The target is COA43_06135, a nucleoid-associated protein from Pseudomonadota. The site on it combines a glycine-rich loop, a patch of hydrophobic side chains and several acidic residues on neighbouring helices and loops.

Target sequence: MKDIMGLMKQAKTMQEKMEHAKAQVADLVAEGNSGGGLVRLTISGEGHMQSLKIDPVLVDKDEIEILEDLVIAAFHDAKVKMDQKQQETMKSAMGDLQLPPGLDMPF

The binder is a 120-residue nanobody, which starts as: QVQLVESGGGLVQAGGSLRLSCAASGFTVSLSLMAWYRQAPGKQRELVAAILSSGKSSYADFVKGRFTISRGNAKNTVYLQMNSLSVEDTAVYYCATFLQLRGRQLEEYWGQGTQVTVSS

Here is the predicted structure of the unmutated complex.
Amino acid sequence: MKDIMGLMKQAKTMQEKMEHAKAQVADLVAEGNSGGGLVRLTISGEGHMQSLKIDPVLVDKDEIEILEDLVIAAFHDAKVKMDQKQQETMKSAMGDLQLPPGLDMPF
Amino acid sequence: QVQLVESGGGLVQAGGSLRLSCAASGFTVSLSLMAWYRQAPGKQRELVAAILSSGKSSYADFVKGRFTISRGNAKNTVYLQMNSLSVEDTAVYYCATFLQLRGRQLEEYWGQGTQVTVSS
Repeated sequence: MKDIMGLMKQAKTMQEKMEHAKAQVADLVAEGNSGGGLVRLTISGEGHMQSLKIDPVLVDKDEIEILEDLVIAAFHDAKVKMDQKQQETMKSAMGDLQLPPGLDMPF
Repeated sequence: QVQLVESGGGLVQAGGSLRLSCAASGFTVSLSLMAWYRQAPGKQRELVAAILSSGKSSYADFVKGRFTISRGNAKNTVYLQMNSLSVEDTAVYYCATFLQLRGRQLEEYWGQGTQVTVSS
């Protein structure tokens, strides 16, 4: 490395790329489903559930457990898809940047 | 070793009837959510009918009273009685169930499908 000013500029560039990647991740949406579409939901890159659609067949007071299980399964499906989207987005946004050992990703 | 095996498909003339069967093993049909789906060429798979362990059933809007889902307790089998068939009902029909295994993960089980072809 050349000098302290060069190190500071490199650090600022890394910070800016991380902030950009974090903003891109926040805008991601993934759809999960379970039961062959009986439950469908979406989550955002920040982990907020944005929509939930439940087939009316599942609305039965004596059968709440299968509804709960299907909602959980749909969320897990969405989460797997979101994790993949986040990894692809971070890889694309951070491409050539080599992170020091032990540096955590911002999300 | 959950298995679902559909049968009863075939060629039928428009206006005709078929009864589909789904023989189940490895779990108890009467204690489970059972559903029929169909998939026509070039289309997404869609729900046709479902039955809860309580016996409550639901049907897709396109069914409109023409199909009936039911169970045979002694045979551990779910049925789809299909009446007043039209060409638009031509598809591969699948039965499915959704069971929680040890360790909490819900698993989906699907049969291989049975072809229903409705000729005009």

Numbering runs sequentially along each chain, not by an antibody scheme. Every structure, gain, loss and tie here is computed rather than measured.

Initially, the binder's CDR2 loop sits against the target's Val57, Asp60 and Glu63, while CDR3 reaches Gly35 and the helix carrying Asp69. Each variant is built on the best design so far, called the reference, and compared with it. Only improvements are carried forward.

For binding to the target, L33R+S53T+L106Y is predicted to be harmful. In the reference, CDR1's Leu33 rests on the target's Leu38 and Ile66, CDR2's Ser53 hydrogen-bonds to Glu63, and CDR3's Leu106 lies along the helix. The variant has no reliable placement. Charge or bulk at those leucine positions may fit poorly, but no single change can be blamed.

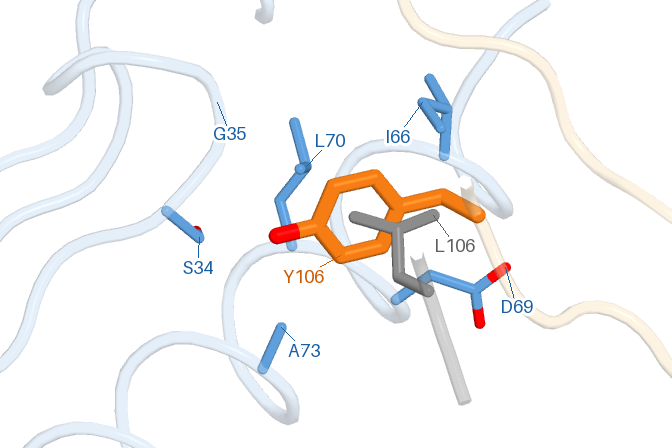
L106Y near the target's Asp69, Leu70 and Ala73, with the old side chain gray, the new one orange and target residues blue. The close-ups each come from a single predicted structure, whose polar contacts are dashed; only those that persist from model to model count as bonds in the text.

Following R104K, the binder is expected to hold about as tightly as the reference. This CDR3 arginine only grazes the target's Ile72, and lysine keeps the charge without making a lasting contact.

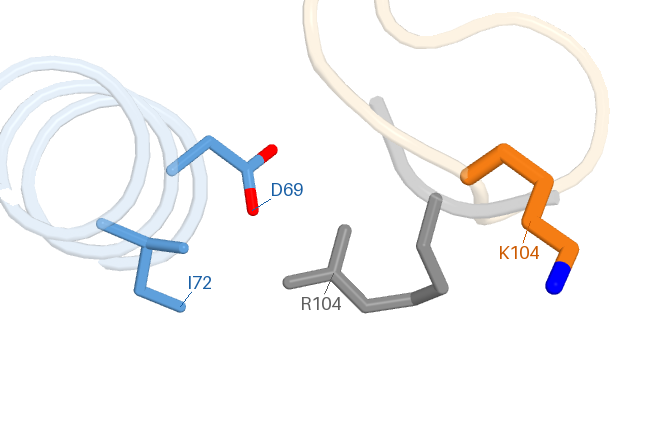
R104K beside the target's Asp69 and Ile72.

For L52R, predicted binding is lower. CDR2's Leu52 nestles against the target's Val57, Asp60 and Glu63. Arginine might seem a match for those acids, yet no convincing complex emerges, suggesting that compact packing matters more here.

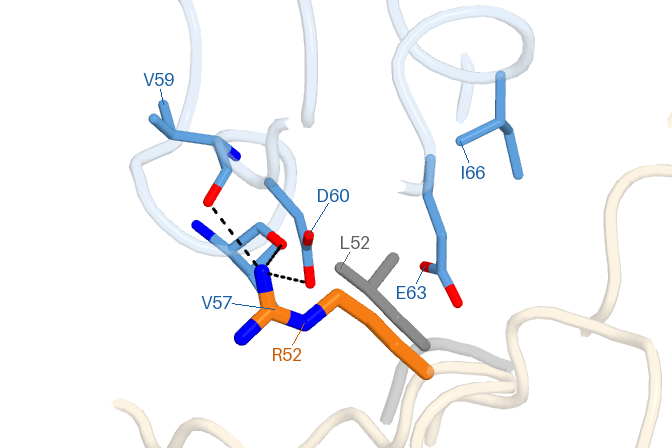
L52R with the target's Val57, Asp60 and Glu63.

The E108R variant is modelled as a far worse binder than the reference. CDR3's Glu108 hydrogen-bonds to the backbone of the target's Gly35. Arginine is longer and donates hydrogen bonds where glutamate accepts them, a plausible mismatch, though its position is unresolved.

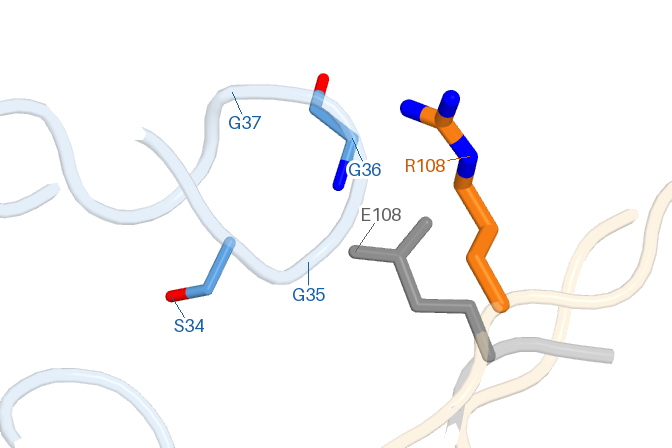
E108R by the target's Ser34, Gly35 and Gly36.

S54T+F98Y+Q100R is computed to harm binding. Beforehand, the binder's Ser54 hydrogen-bonds to the target's Asp60 and Glu63, while in CDR3 Phe98 covers Gly35 and Gln100 brushes Asp69. Without a dependable structure, the cause stays open.

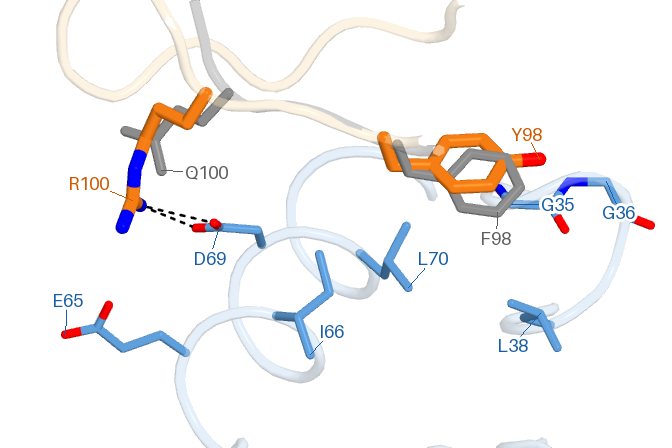
F98Y and Q100R with the target's Gly35, Leu38 and Asp69.

With L52I+S53R+Q105L, the nanobody is expected to bind about as tightly as before. Its Ile52 keeps leucine's partners, and Arg53 loses a side-chain hydrogen bond to the target's Glu63 but retains the backbone one. CDR3's Leu105 settles against the target's His76, with no net gain for the set.

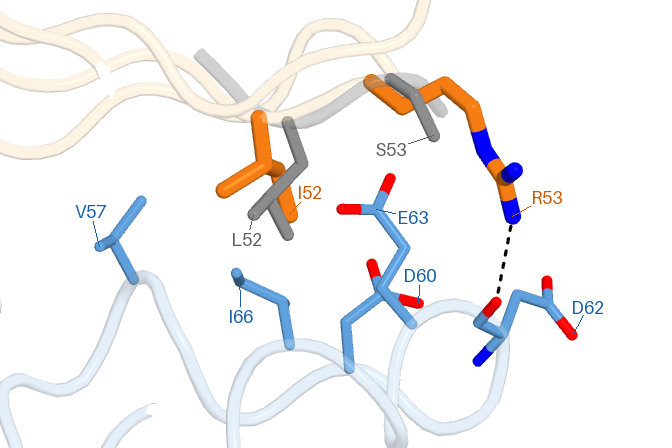
L52I and S53R near the target's Val57, Asp60 and Glu63.

For F98Y alone, predicted binding is far lower. The binder's Phe98 lies against the target's Gly35, where the lack of a side chain lets a ring come close. Tyrosine adds only a hydroxyl, yet the binder can no longer be placed with confidence. That polar group may lack room or a partner.

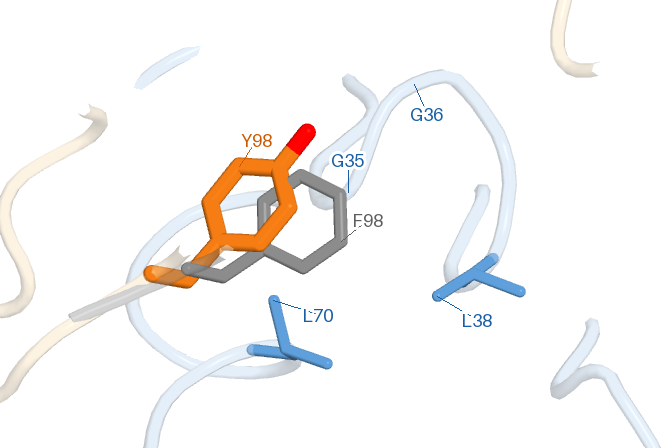
F98Y among the target's Gly35, Gly36, Leu38 and Leu70.

The S53T+S54G+R104H variant is a worse binder in the prediction. It replaces both CDR2 serines that hydrogen-bond to the target's Glu63, and its own contacts are uncertain. A branched threonine beside a flexible glycine might unsettle the loop, although the histidine could also contribute.

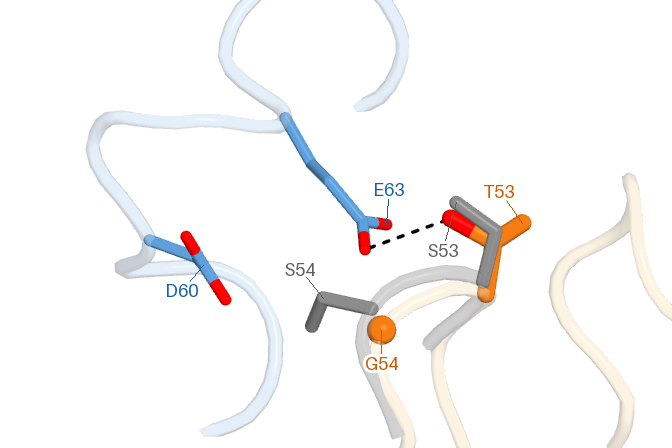
S53T and S54G beside the target's Asp60 and Glu63.

Q100Y is predicted to hurt binding. The binder's Gln100 only skims the target's Asp69, and the variant yields no trustworthy arrangement, so the contacts do not explain the loss.

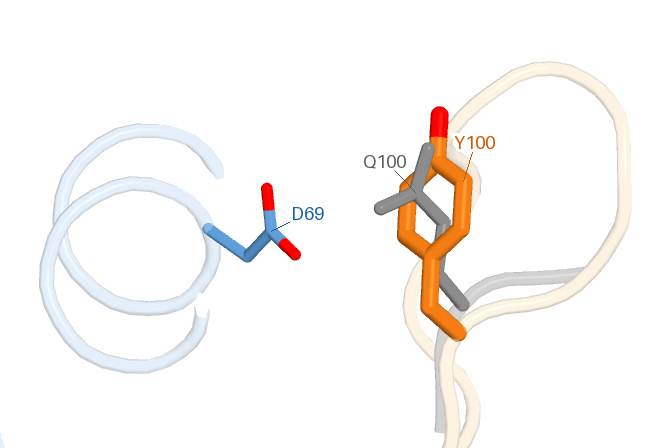
Q100Y near the target's Asp69.

After S54H, the binder is expected to match the reference. Its His54 keeps the backbone hydrogen bond and packing with the target's Glu63. The bond to Asp60 goes, as does the contact between binder Leu33 and target Ile66, apparently at little cost.

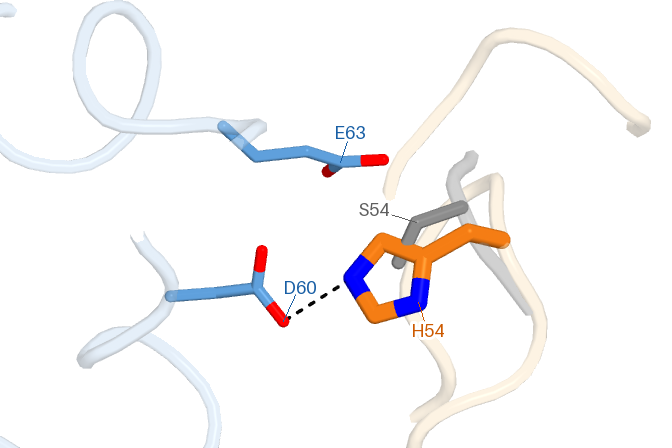
S54H with the target's Asp60 and Glu63.

For S53K+S54T+E107K, computed binding is steady. Both new CDR2 residues hold the target's Glu63 through their backbones, while CDR3's position 107 stays off the interface. The binder's Arg104 gains a salt bridge to Glu68, perhaps offsetting the lost side-chain bonds to Asp60 and Glu63 and the lost packing on Ile66.

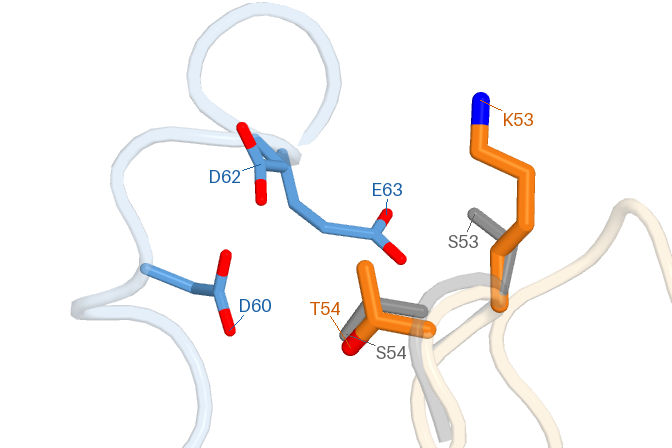
S53K and S54T by the target's Asp60, Asp62 and Glu63.

The S54T+K56N+S57T variant is modelled as a better binder and becomes the reference. Within CDR2, Thr54 keeps the hydrogen bond to the target's Asp60 and shifts its packing from Glu63 to Asp60 and Asp62. The shorter Asn56 bonds to the target backbone at Val57, where lysine reached Val59, and Thr57 remains peripheral. The binder's Leu106 also picks up Ile66. The loop may be seating better, but the credit belongs to the three changes together.

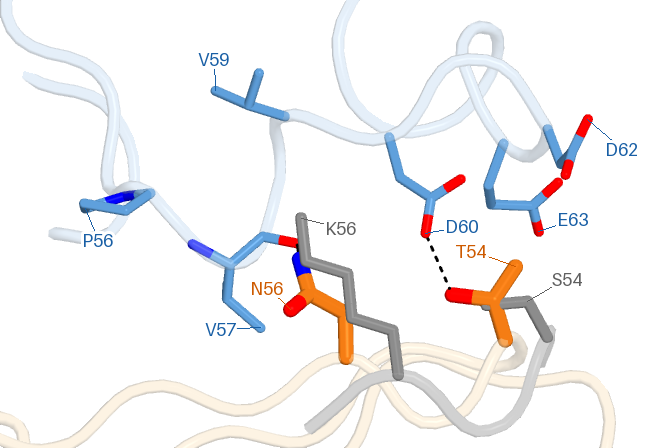
S54T and K56N with the target's Val57, Val59, Asp60 and Asp62.

For binding, Q100H is predicted to be inconsequential. Histidine turns a glancing contact with the target's Asp69 into packing and a hydrogen bond, but these bring no evident benefit, so the binder keeps Gln100.

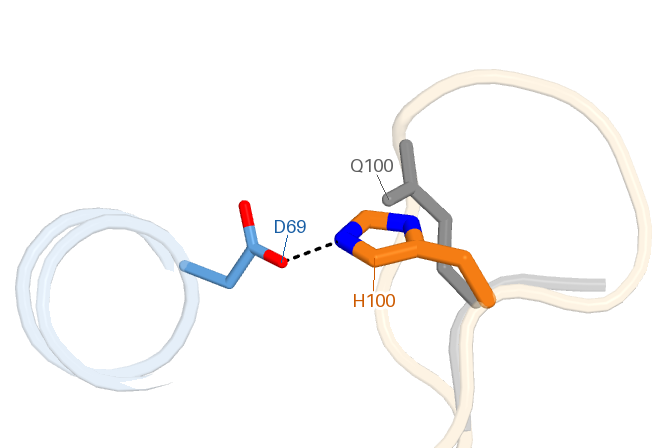
Q100H beside the target's Asp69.

Following L106I, the nanobody is expected to bind more tightly, making this the new reference. Its Ile106 stays on the target's Asp69 and Leu70 and trades Ile66 for Ala73. Elsewhere, binder Gln100 now meets Ile66 and hydrogen-bonds to Asp69, and binder Leu33 reaches Leu58, though Thr54 leaves the target's Asp62. Branching closer to the backbone may help CDR3 settle along the helix.

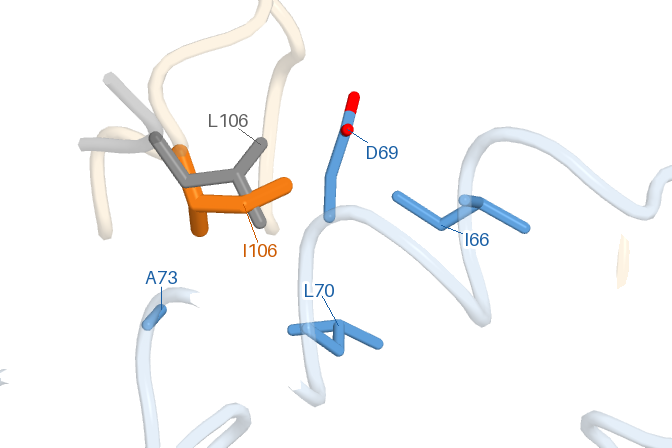
L106I against the target's Ile66, Asp69, Leu70 and Ala73.

For L52M+T57I+S58R, modelled binding is lower. The binder's Met52 keeps Glu63 but loses Val57 and Asp60, its Ile57 makes no stable contact, and its Arg58 exchanges serine's hydrogen bond to Asp55 for packing on Pro56. Binder Asn56 and Leu33 also lose their links to Pro56 and Leu58, respectively. A looser CDR2 seems to outweigh a regained bond from Glu108 to the target's Gly35.

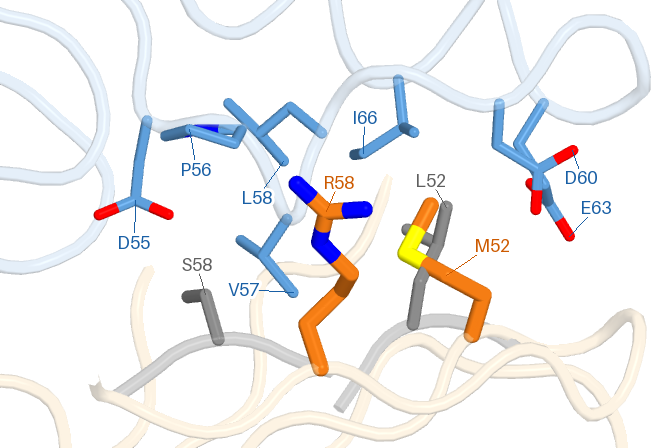
L52M and S58R near the target's Asp55, Pro56, Val57 and Glu63.

The L52Y+Q100R+I106T variant is predicted to be a far worse binder. It puts a bulky ring at CDR2's packing position, replaces the glutamine now bonded to the target's Asp69 and Glu65 backbone, and brings a smaller, polar residue to the spot facing Leu70 and Ala73. No credible complex results, and any of these could be responsible.

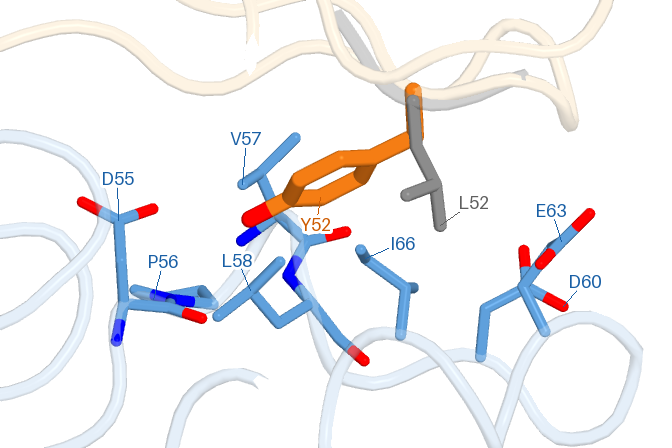
L52Y, laid onto the earlier design's pose, with the target's Val57, Asp60 and Glu63.

E108Y is computed to be very harmful to binding. The binder's Glu108 only brushes the glycine loop in this reference, whereas tyrosine presses on the target's Ser34 and Gly35 and hydrogen-bonds to the Gly35 backbone. However, framework Trp110 loses Gly36 and CDR1's Leu33 loses Leu58, so the ring may gain its contacts by displacing others.

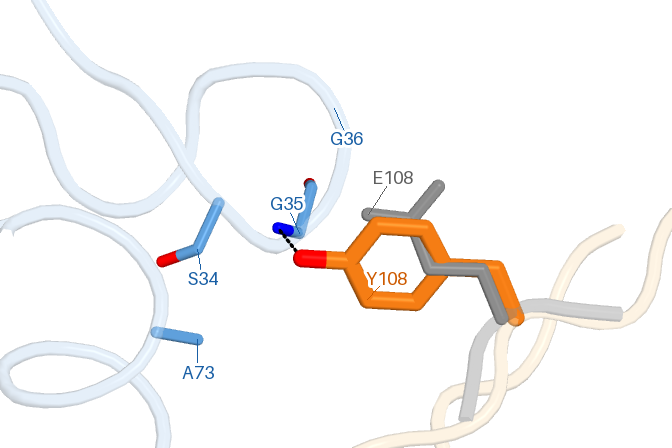
E108Y beside the target's Ser34, Gly35 and Gly36.

The best design overall carries S54T+K56N+S57T+L106I. It is predicted to bind far better than the start, with moderate confidence in the modelled interface.

Final sequence: QVQLVESGGGLVQAGGSLRLSCAASGFTVSLSLMAWYRQAPGKQRELVAAILSTGNTSYADFVKGRFTISRGNAKNTVYLQMNSLSVEDTAVYYCATFLQLRGRQIEEYWGQGTQVTVSS

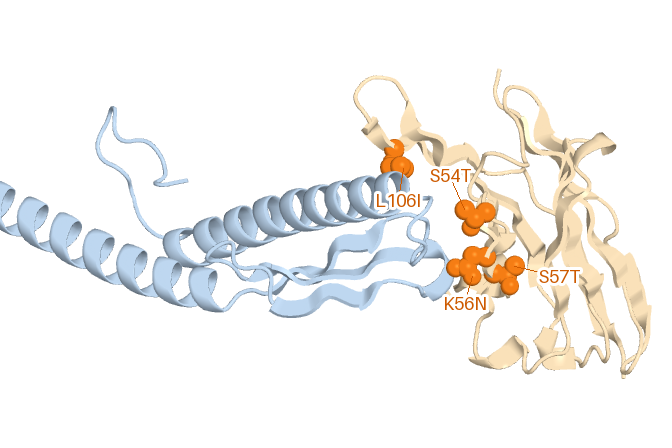
The final complex, with the target pale blue, the binder pale orange and side chains that differ from the start as orange spheres.

The predictions favor a binder that covers the target's Leu38, Val57, Leu58 and Leu70 with compact hydrophobic side chains: Leu33, Leu47, Ala50, leucine or perhaps isoleucine at 52, and isoleucine at 106. Against the glycine loop, they favor keeping the binder's Tyr37, Phe98 and Trp110, with Glu108 alongside.

Around the acidic residues, the favored design relies mostly on neutral hydrogen bonders. Its Ser53, Thr54, Ser58 and Gln100 meet the target's Glu63, Asp60, Asp55 and Asp69, respectively, while Asn56 holds the target backbone and Arg104 adds salt bridges to Glu68 and Asp69. Binder positions 53, 54 and 104 tolerate some variety. The predictions argue against arginine at 52 or 108 and tyrosine at 98, 100 or 108, suggesting that close fit matters more on this surface than extra positive charge or a larger side chain.